# Reading an Interface: A Nanobody Against a RelE/ParE Family Toxin

The target is a type II toxin-antitoxin system RelE/ParE family toxin from Microbacterium.

Target sequence: MTKKWVRTRTTAETELQSAIAYYLDEGAADAALGLVDEFEAALDAIGSHPTIGSPRLEIELGIPGVRVFALRTYPYVIIYFDTPEFVDVRHVLHSSRDIPNRLAD

Starting nanobody, numbered sequentially along the chain: EVQLVESGGGLVQPGGSLRLSCTASGMIKRIYAMGWYRQAPGNQRELAATIGLFGSTTYADSVKGRFTISRDKNTVYLQMNSLKPEDTAVYYCHLKYWTSGSKIDEYWGQGTQVTVSS

Co-folded model of the target and the binder:
């Protein structure tokens, strides 16, 4: 099985770090660790199957290649682009956020 | 049952370089962050640099551009260039980590003296 290289942008790293910090600040250290584990599993899945994420934002916004992968246990989504050379992870956002507005920035 | 082994301190002339290292071992389920804090005589312990779970770094303004933090597995390094007398301090390795019981905890090294003097 060929795995595509997955690159995480600094913005996405910062957003994920903030999500983890939120759980730690709430005293939910086990949940914070679970988020780390699920995020890493999600990147592995995306690298193995770059088209696994939903193309709904590409359809709605006309932005070529954008895909959305929702975490199972946590209310966060990974926003990434499947490029010819690698997967480009741009954002990790709480699913309650106005995602189209964040991408238009 | 966590240990931090620090090394690399010493005496150096202004403008010189030192590289600190710190290796974490023991019952560590996952490292959240590692870093270096420093304390000069008469001062409070202050952050010098940290490196987080996904490689994100934070530096004190006073060391930006001169210090570089990096991590390889359980070992953190602090490359200190263009050292000034004001950098003279005890440098403490700091670990924030998940225990085997998935609780978050912290651990401090014993400290390494760095002296910058003519």

Every structure and every verdict on binding below is computed from a modelled interface, not measured.

## 1. Tyr32Leu + Trp98Leu

The starting design is the first baseline, meaning the best design so far. This candidate makes two changes. Tyr32, in CDR1, hydrogen-bonds to the target's Gln17 and packs against Gln17, Ile20 and Leu24. Trp98, in CDR3, packs against the target's Ile20, Leu24, Ala29, Ala32 and Leu33, and its side chain hydrogen-bonds to the backbone of Ala29.

The sequence containing Tyr32Leu + Trp98Leu is predicted to bind the target much more loosely, so the baseline stands. The modelled pose shifts. Leu32 keeps only a backbone hydrogen bond to Gln17, and Leu98 reaches just Leu24 and Leu33. Losing two broad aromatic side chains probably costs contact area, though the pair cannot be separated here.

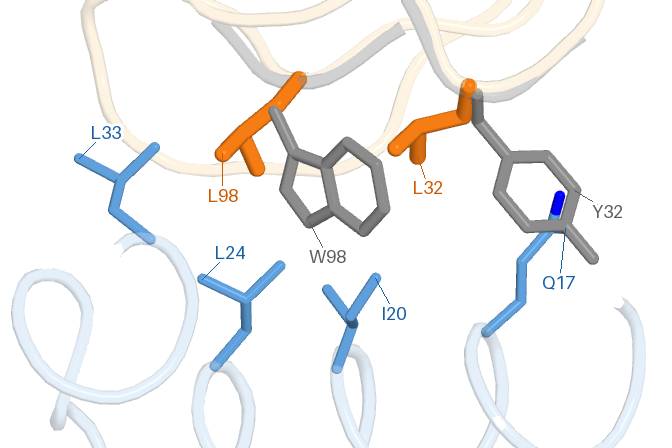
Tyr32Leu and Trp98Leu, with the old side chains in gray, the new ones in orange and the target's Gln17, Ile20, Leu24 and Leu33 in blue; the old binder is laid onto the new pose. The close-ups each come from a single predicted structure, whose polar contacts are dashed; the description keeps to bonds found in a majority of the models.

## 2. Ser56Val

Ser56 sits in CDR2, where it makes only slight contact with the target's Gln17.

The complex formed by the target and the binder bearing Ser56Val is likely tighter than with the baseline, and this candidate becomes the new baseline. Val56 now packs against the target's Glu13 and Gln17, while the binder's Phe54 loses its contact with Ile20. A plausible reason for the gain is that valine offers more nonpolar surface than serine, enough to cover the carbon portions of those two target side chains.

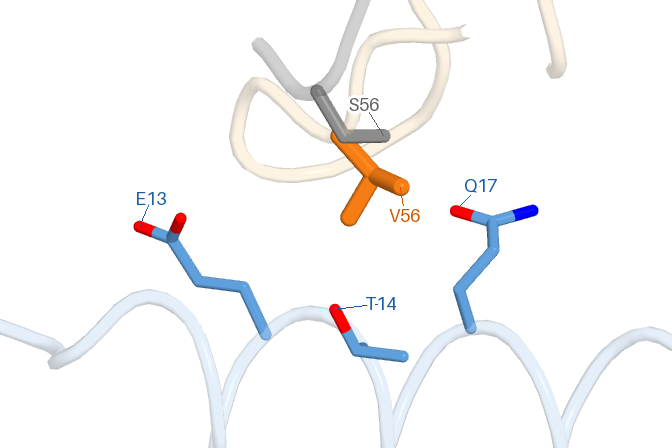
Ser56Val in close-up, with the target's Glu13, Thr14 and Gln17.

## 3. Arg30Tyr + Leu53Ile

Arg30, in CDR1, packs against the target's Leu33 and forms salt bridges with Asp37 and Glu40. Leu53, in CDR2, makes a backbone hydrogen bond to Gln17 and packs against Ile20 and Val36. Both change at once.

In silico, Arg30Tyr + Leu53Ile should sharply lower affinity for the target, and the baseline is kept. The model gives no reliable placement for the new side chains, so their contacts cannot be read. Tyrosine carries no positive charge to pair with the two acids, which may explain the loss, but the leucine change is not ruled out.

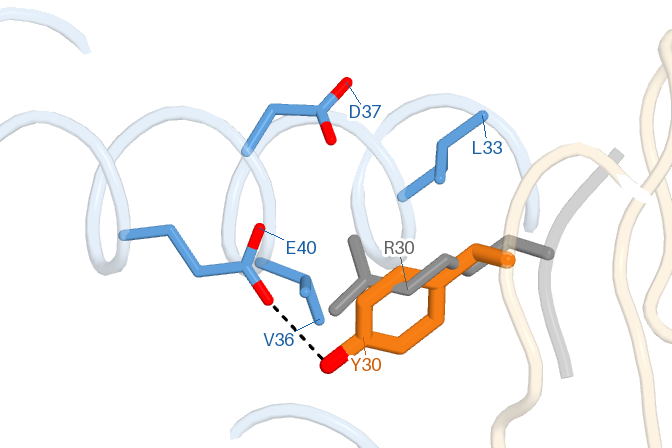
Arg30Tyr in close-up, with the target's Leu33, Val36, Asp37 and Glu40.

## 4. Arg30Tyr + Trp98Val

Arg30 again gives up its salt bridges to the target's Asp37 and Glu40. Alongside it, Trp98 is replaced, the residue that covers Ile20, Leu24, Ala29, Ala32 and Leu33 and hydrogen-bonds to the backbone of Ala29.

The sequence containing Arg30Tyr + Trp98Val is predicted to bind the target far more loosely, and the baseline does not move. The modelled pose is too uncertain to assign new contacts. The candidate lacks both the positive charge and the large indole, and either absence could account for the drop.

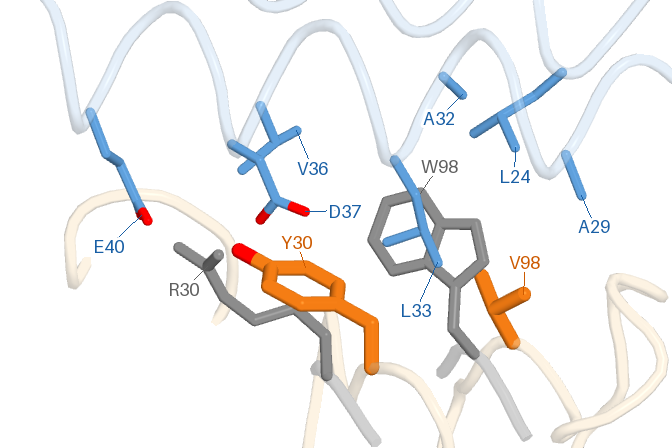
Trp98Val and Arg30Tyr in close-up, with the target's Leu24, Ala29, Ala32, Leu33, Val36, Asp37 and Glu40.

## 5. Arg30Lys + Trp98Leu

Here position 30 keeps its positive charge, as lysine takes over from the arginine that pairs with the target's Asp37 and Glu40. Trp98, with its broad packing and its hydrogen bond to the backbone of Ala29, becomes leucine.

The complex formed by the target and the binder bearing Arg30Lys + Trp98Leu is likely much looser than with the baseline, which is retained. No dependable pose emerges to show where the new side chains go. Since the charge at position 30 is preserved, the smaller, non-aromatic residue at 98 is the likelier culprit, but this candidate alone does not prove it.

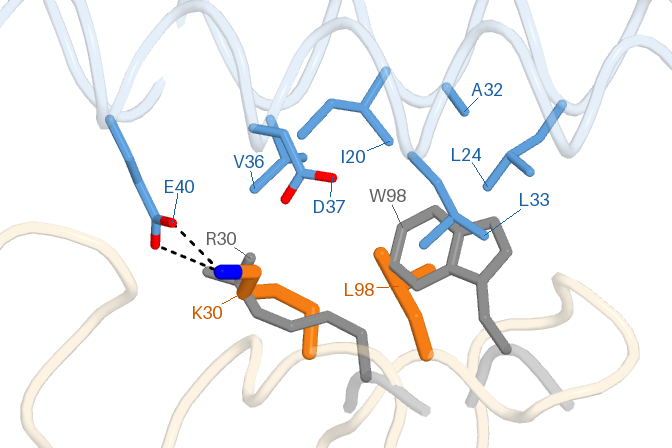
Trp98Leu and Arg30Lys in close-up, with the target's Ile20, Leu24, Ala32, Leu33, Val36, Asp37 and Glu40.

## 6. Arg30Lys + Tyr32Val

The same lysine is now combined with a change at Tyr32, which hydrogen-bonds to the target's Gln17 and packs against Gln17, Ile20 and Leu24.

In silico, Arg30Lys + Tyr32Val should greatly lower affinity for the target, so the baseline remains. This time the contacts are readable. Lys30 keeps both salt bridges, to Asp37 and Glu40, and packs against Leu33 and Val36. Val32 holds no steady contact with the target, and Phe54 loses its packing on Glu13. The likely weak point is position 32, where valine is too small to replace the tyrosine ring.

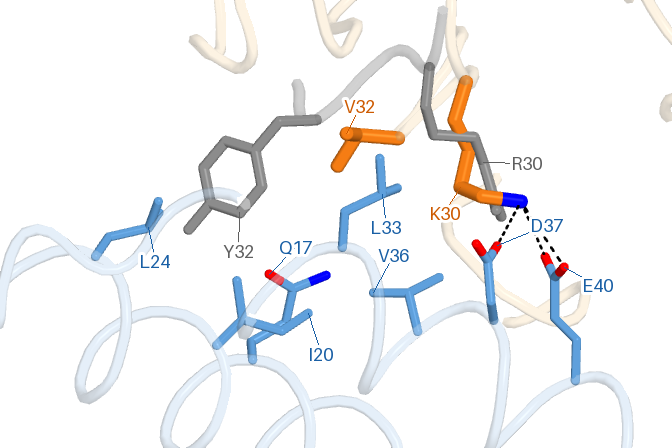
Arg30Lys and Tyr32Val in close-up, with the target's Gln17, Ile20, Leu24, Leu33, Val36, Asp37 and Glu40.

## 7. Arg30Met + Tyr32Leu

Arg30, bridging to the target's Asp37 and Glu40, becomes an uncharged methionine. Tyr32, which contacts Gln17, Ile20 and Leu24, becomes leucine.

The sequence containing Arg30Met + Tyr32Leu is predicted to bind the target far more loosely, and the baseline carries on. The new contacts cannot be trusted, because the model does not settle on a pose. Methionine is long and nonpolar but cannot form a salt bridge, and leucine has no aromatic ring; the two losses are not separated.

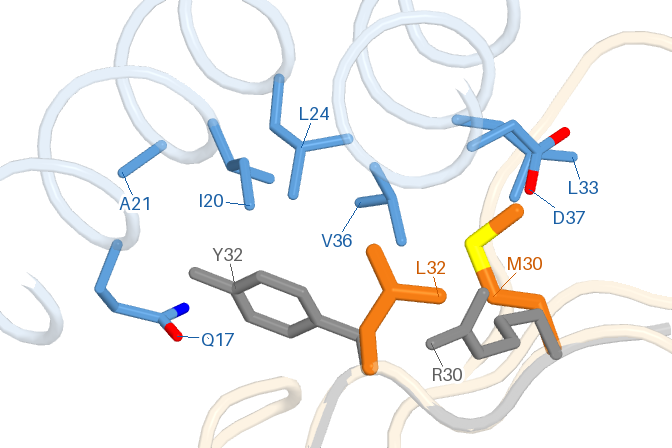
Arg30Met and Tyr32Leu, laid onto the earlier design's pose, with the target's Gln17, Ile20, Ala21, Leu24, Leu33, Val36 and Asp37.

## 8. Ala33Glu

Ala33 lies in CDR1 but has no steady contact with the target.

The complex formed by the target and the binder bearing Ala33Glu is likely no different from the baseline, which is therefore kept. Glu33 makes no steady contact either. A residue that stays away from the target would be expected to matter little, even when it gains a charge.

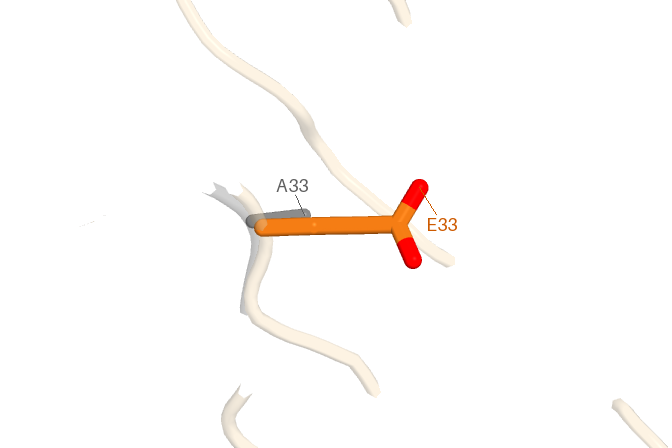
Ala33Glu in close-up, with no target residue near enough to be drawn.

## 9. Phe54Glu + Lys103Tyr

Phe54, in CDR2, packs against the target's Glu13, Leu16, Phe39 and Glu40. Lys103, in CDR3, only brushes Ala29.

In silico, Phe54Glu + Lys103Tyr should strongly lower affinity for the target, leaving the baseline in place. Glu54 still packs against Glu13 and Leu16 but loses Phe39, and it sits near the like-charged Glu40. Tyr103 touches Ala29 as lightly as lysine did. Putting an acid where an aromatic ring met both nonpolar and acidic residues is the probable problem, although the changes were not tested apart.

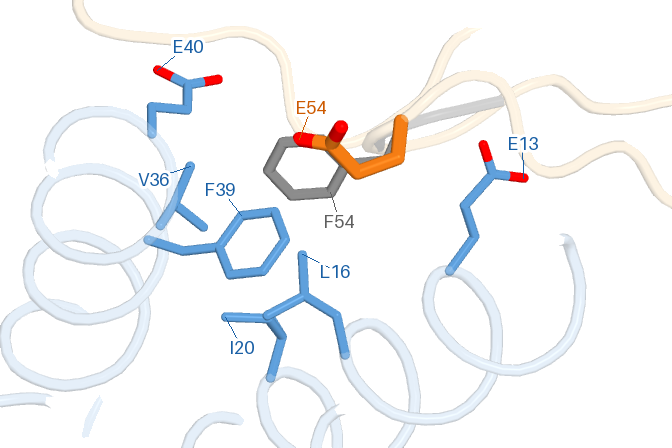
Phe54Glu in close-up, with the target's Glu13, Leu16, Ile20, Val36, Phe39 and Glu40.

## 10. Ser102Thr + Ile104Thr

Both changes fall in CDR3. Ser102 packs against the target's Asp30, and Ile104 packs against Leu24 and Ala29.

The sequence containing Ser102Thr + Ile104Thr is predicted to bind the target more loosely, so the baseline holds. Thr102 has only faint contact with Ala29, Asp30 and Leu33, and Thr104 only faint contact with Leu24 and Ala29. Threonine is more polar than isoleucine and suits a nonpolar patch less well, which may be part of the reason; the share due to each change is unknown.

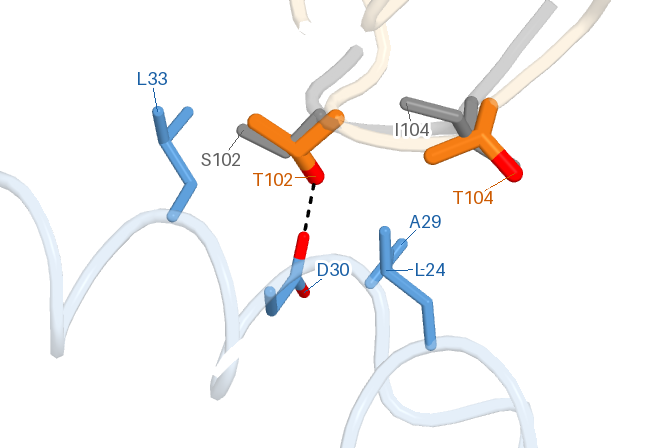
Ser102Thr and Ile104Thr in close-up, with the target's Leu24, Ala29, Asp30 and Leu33.

## 11. Arg30Lys + Leu53Ile

Arg30 pairs with the target's Asp37 and Glu40 and packs against Leu33. Leu53 makes a backbone hydrogen bond to Gln17 and packs against Ile20 and Val36.

The complex formed by the target and the binder bearing Arg30Lys + Leu53Ile is likely about as tight as the baseline, which stays. Lys30 keeps both salt bridges and packs against Leu33 and Val36. Ile53 retains only Val36, while Phe54 gains Ile20 but loses Glu13, and Trp98 gains Val36. Both substitutions are conservative, one in charge and the other in nonpolar character, which fits the small net effect.

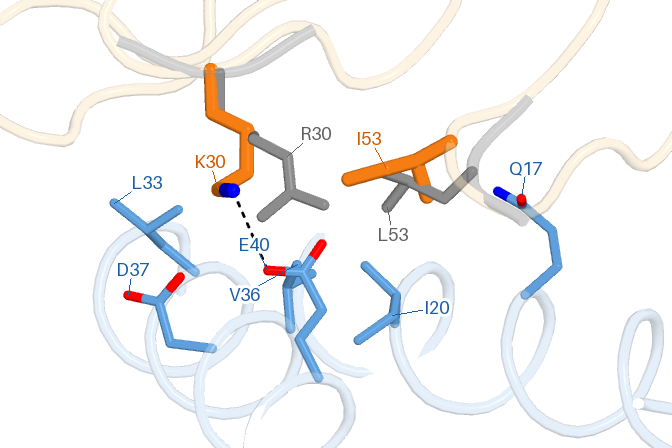
Arg30Lys and Leu53Ile in close-up, with the target's Gln17, Ile20, Leu33, Val36, Asp37 and Glu40.

## 12. Arg30Val + Trp98Leu

The arginine facing the target's Asp37 and Glu40 becomes valine, and the tryptophan packed across Ile20, Leu24, Ala29, Ala32 and Leu33 becomes leucine.

In silico, Arg30Val + Trp98Leu should markedly lower affinity for the target, and the baseline is unchanged. The pose is not reliable enough to list new contacts. Valine removes the charge and leucine removes the aromatic bulk, so both probably contribute, in unknown proportion.

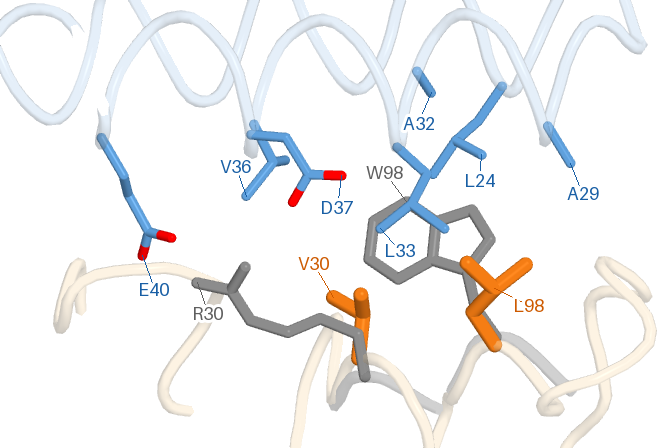
Trp98Leu and Arg30Val, laid onto the earlier design's pose, with the target's Leu24, Ala29, Ala32, Leu33, Val36, Asp37 and Glu40.

## 13. Arg30Leu + Ser102Lys

One change removes the positive charge that meets the target's Asp37 and Glu40. The other adds a positive charge at Ser102, which packs against Asp30.

The sequence containing Arg30Leu + Ser102Lys is predicted to bind the target far more loosely, and the baseline survives. Neither new side chain has a trustworthy position. The loss of charge at position 30 is a reasonable suspect; what Lys102 does on its own stays unknown.

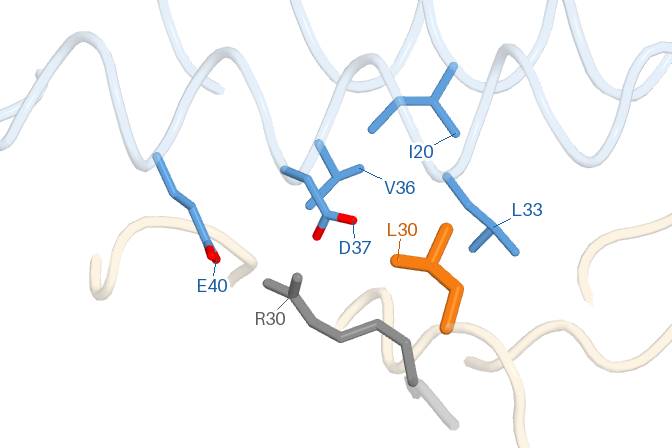
Arg30Leu in close-up, with the target's Ile20, Leu33, Val36, Asp37 and Glu40.

## 14. Val56Gly

Val56, carried in the baseline, packs against the target's Glu13 and Gln17.

The complex formed by the target and the binder bearing Val56Gly is likely looser than with the baseline, which is kept. Gly56 has no steady contact with the target. With no side chain, glycine cannot supply the packing that valine did, the simplest explanation for the loss.

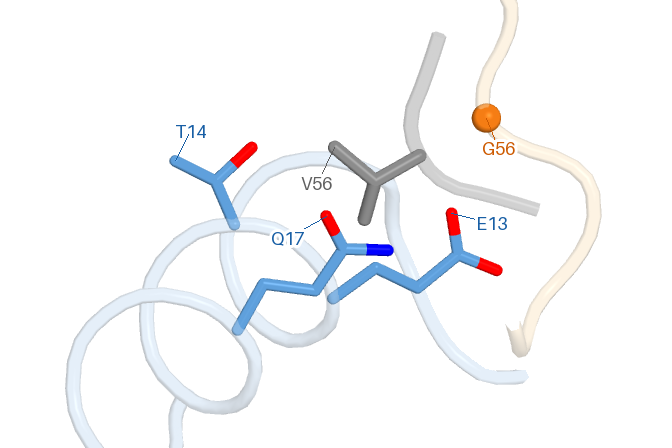
Val56Gly in close-up, with the target's Glu13, Thr14 and Gln17.

## 15. Tyr32Asp

Tyr32 changes alone here, giving up its hydrogen bond to the target's Gln17 and its packing on Gln17, Ile20 and Leu24.

In silico, Tyr32Asp should severely lower affinity for the target, so the baseline remains. The model offers no firm pose for Asp32. A small, charged side chain is a poor substitute for an aromatic ring beside Ile20 and Leu24, and with no second change present, the loss belongs to this position.

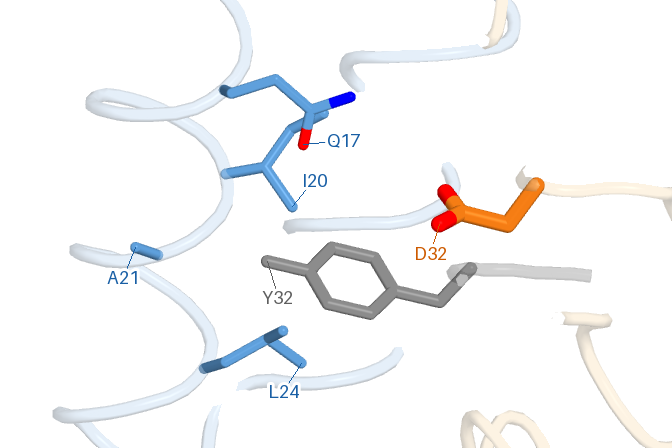
Tyr32Asp in close-up, with the target's Gln17, Ile20, Ala21 and Leu24.

## 16. Gly52Ala + Ser102Arg

Gly52, in CDR2, barely meets the target's Gln17. Ser102, in CDR3, packs against Asp30.

The sequence containing Gly52Ala + Ser102Arg is predicted to bind the target more tightly, and it becomes the new baseline. Ala52 touches Gln17 as lightly as glycine did. Arg102 packs against Asp30 and Leu33 and forms a salt bridge with Asp30. That new pairing of opposite charges is the likelier source of the gain, though Gly52Ala was not tested separately.

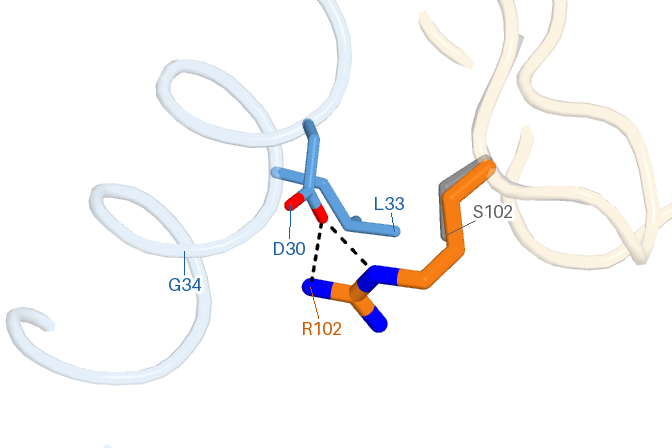
Ser102Arg in close-up, with the target's Asp30, Leu33 and Gly34.

## 17. Ile104Gly

Ile104, in CDR3, packs against the target's Leu24 and Ala29.

The complex formed by the target and the binder bearing Ile104Gly is likely much looser than with the baseline, which stands. No confident placement is available for the altered loop. Glycine removes the whole nonpolar side chain, which probably leaves Leu24 and Ala29 less well covered.

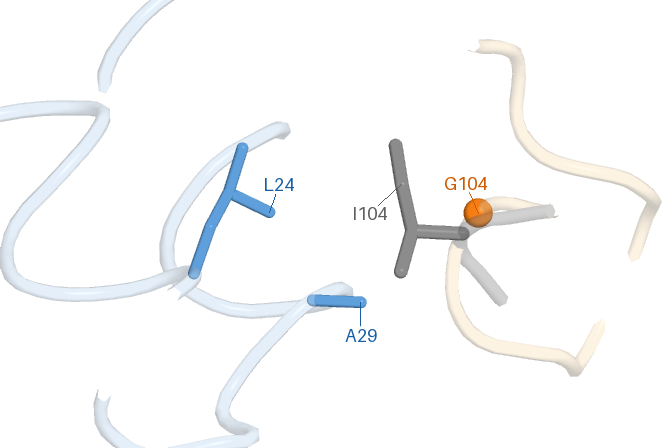
Ile104Gly, laid onto the earlier design's pose, with the target's Leu24 and Ala29.

## The best design

The best design overall carries Ser56Val, Gly52Ala and Ser102Arg, and is predicted to bind more tightly than the starting nanobody.

Final nanobody sequence: EVQLVESGGGLVQPGGSLRLSCTASGMIKRIYAMGWYRQAPGNQRELAATIALFGVTTYADSVKGRFTISRDKNTVYLQMNSLKPEDTAVYYCHLKYWTSGRKIDEYWGQGTQVTVSS

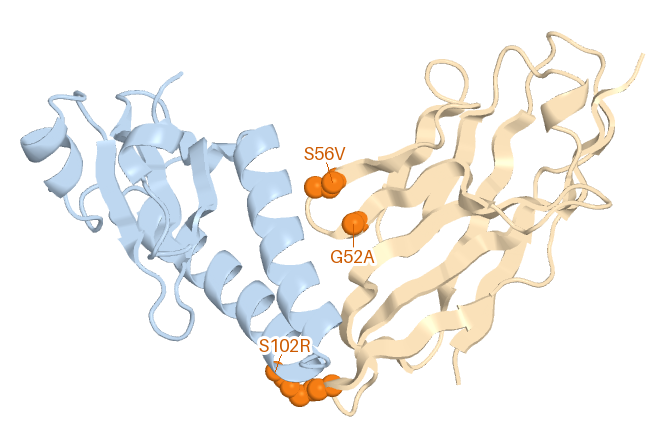
The whole final complex, with the target in pale blue, the binder in pale orange and the side chains that differ from the start as orange spheres.

## What this target wants from a binder

The predictions favor aromatic side chains at the centre of the interface. Tyr32 serves the target's Gln17, Ile20 and Leu24, and its replacement by aspartate alone is costly. Trp98 covers the patch from Ile20 to Leu33; every smaller replacement does badly, though always alongside another change. Phe54 also appears to need its ring, and an acid there should be avoided near Glu40.

Around this core, charge matters. Position 30 favors a positive residue facing Asp37 and Glu40: lysine is tolerated beside Leu53Ile, while every uncharged replacement arrives in a candidate that fares far worse. Position 102 seems to favor arginine, facing Asp30.

Nonpolar side chains suit the remaining contacts. Position 56 favors valine over serine or glycine, position 104 favors isoleucine, and position 53 appears to accept either leucine or isoleucine. Position 33, away from the target, offers little to gain.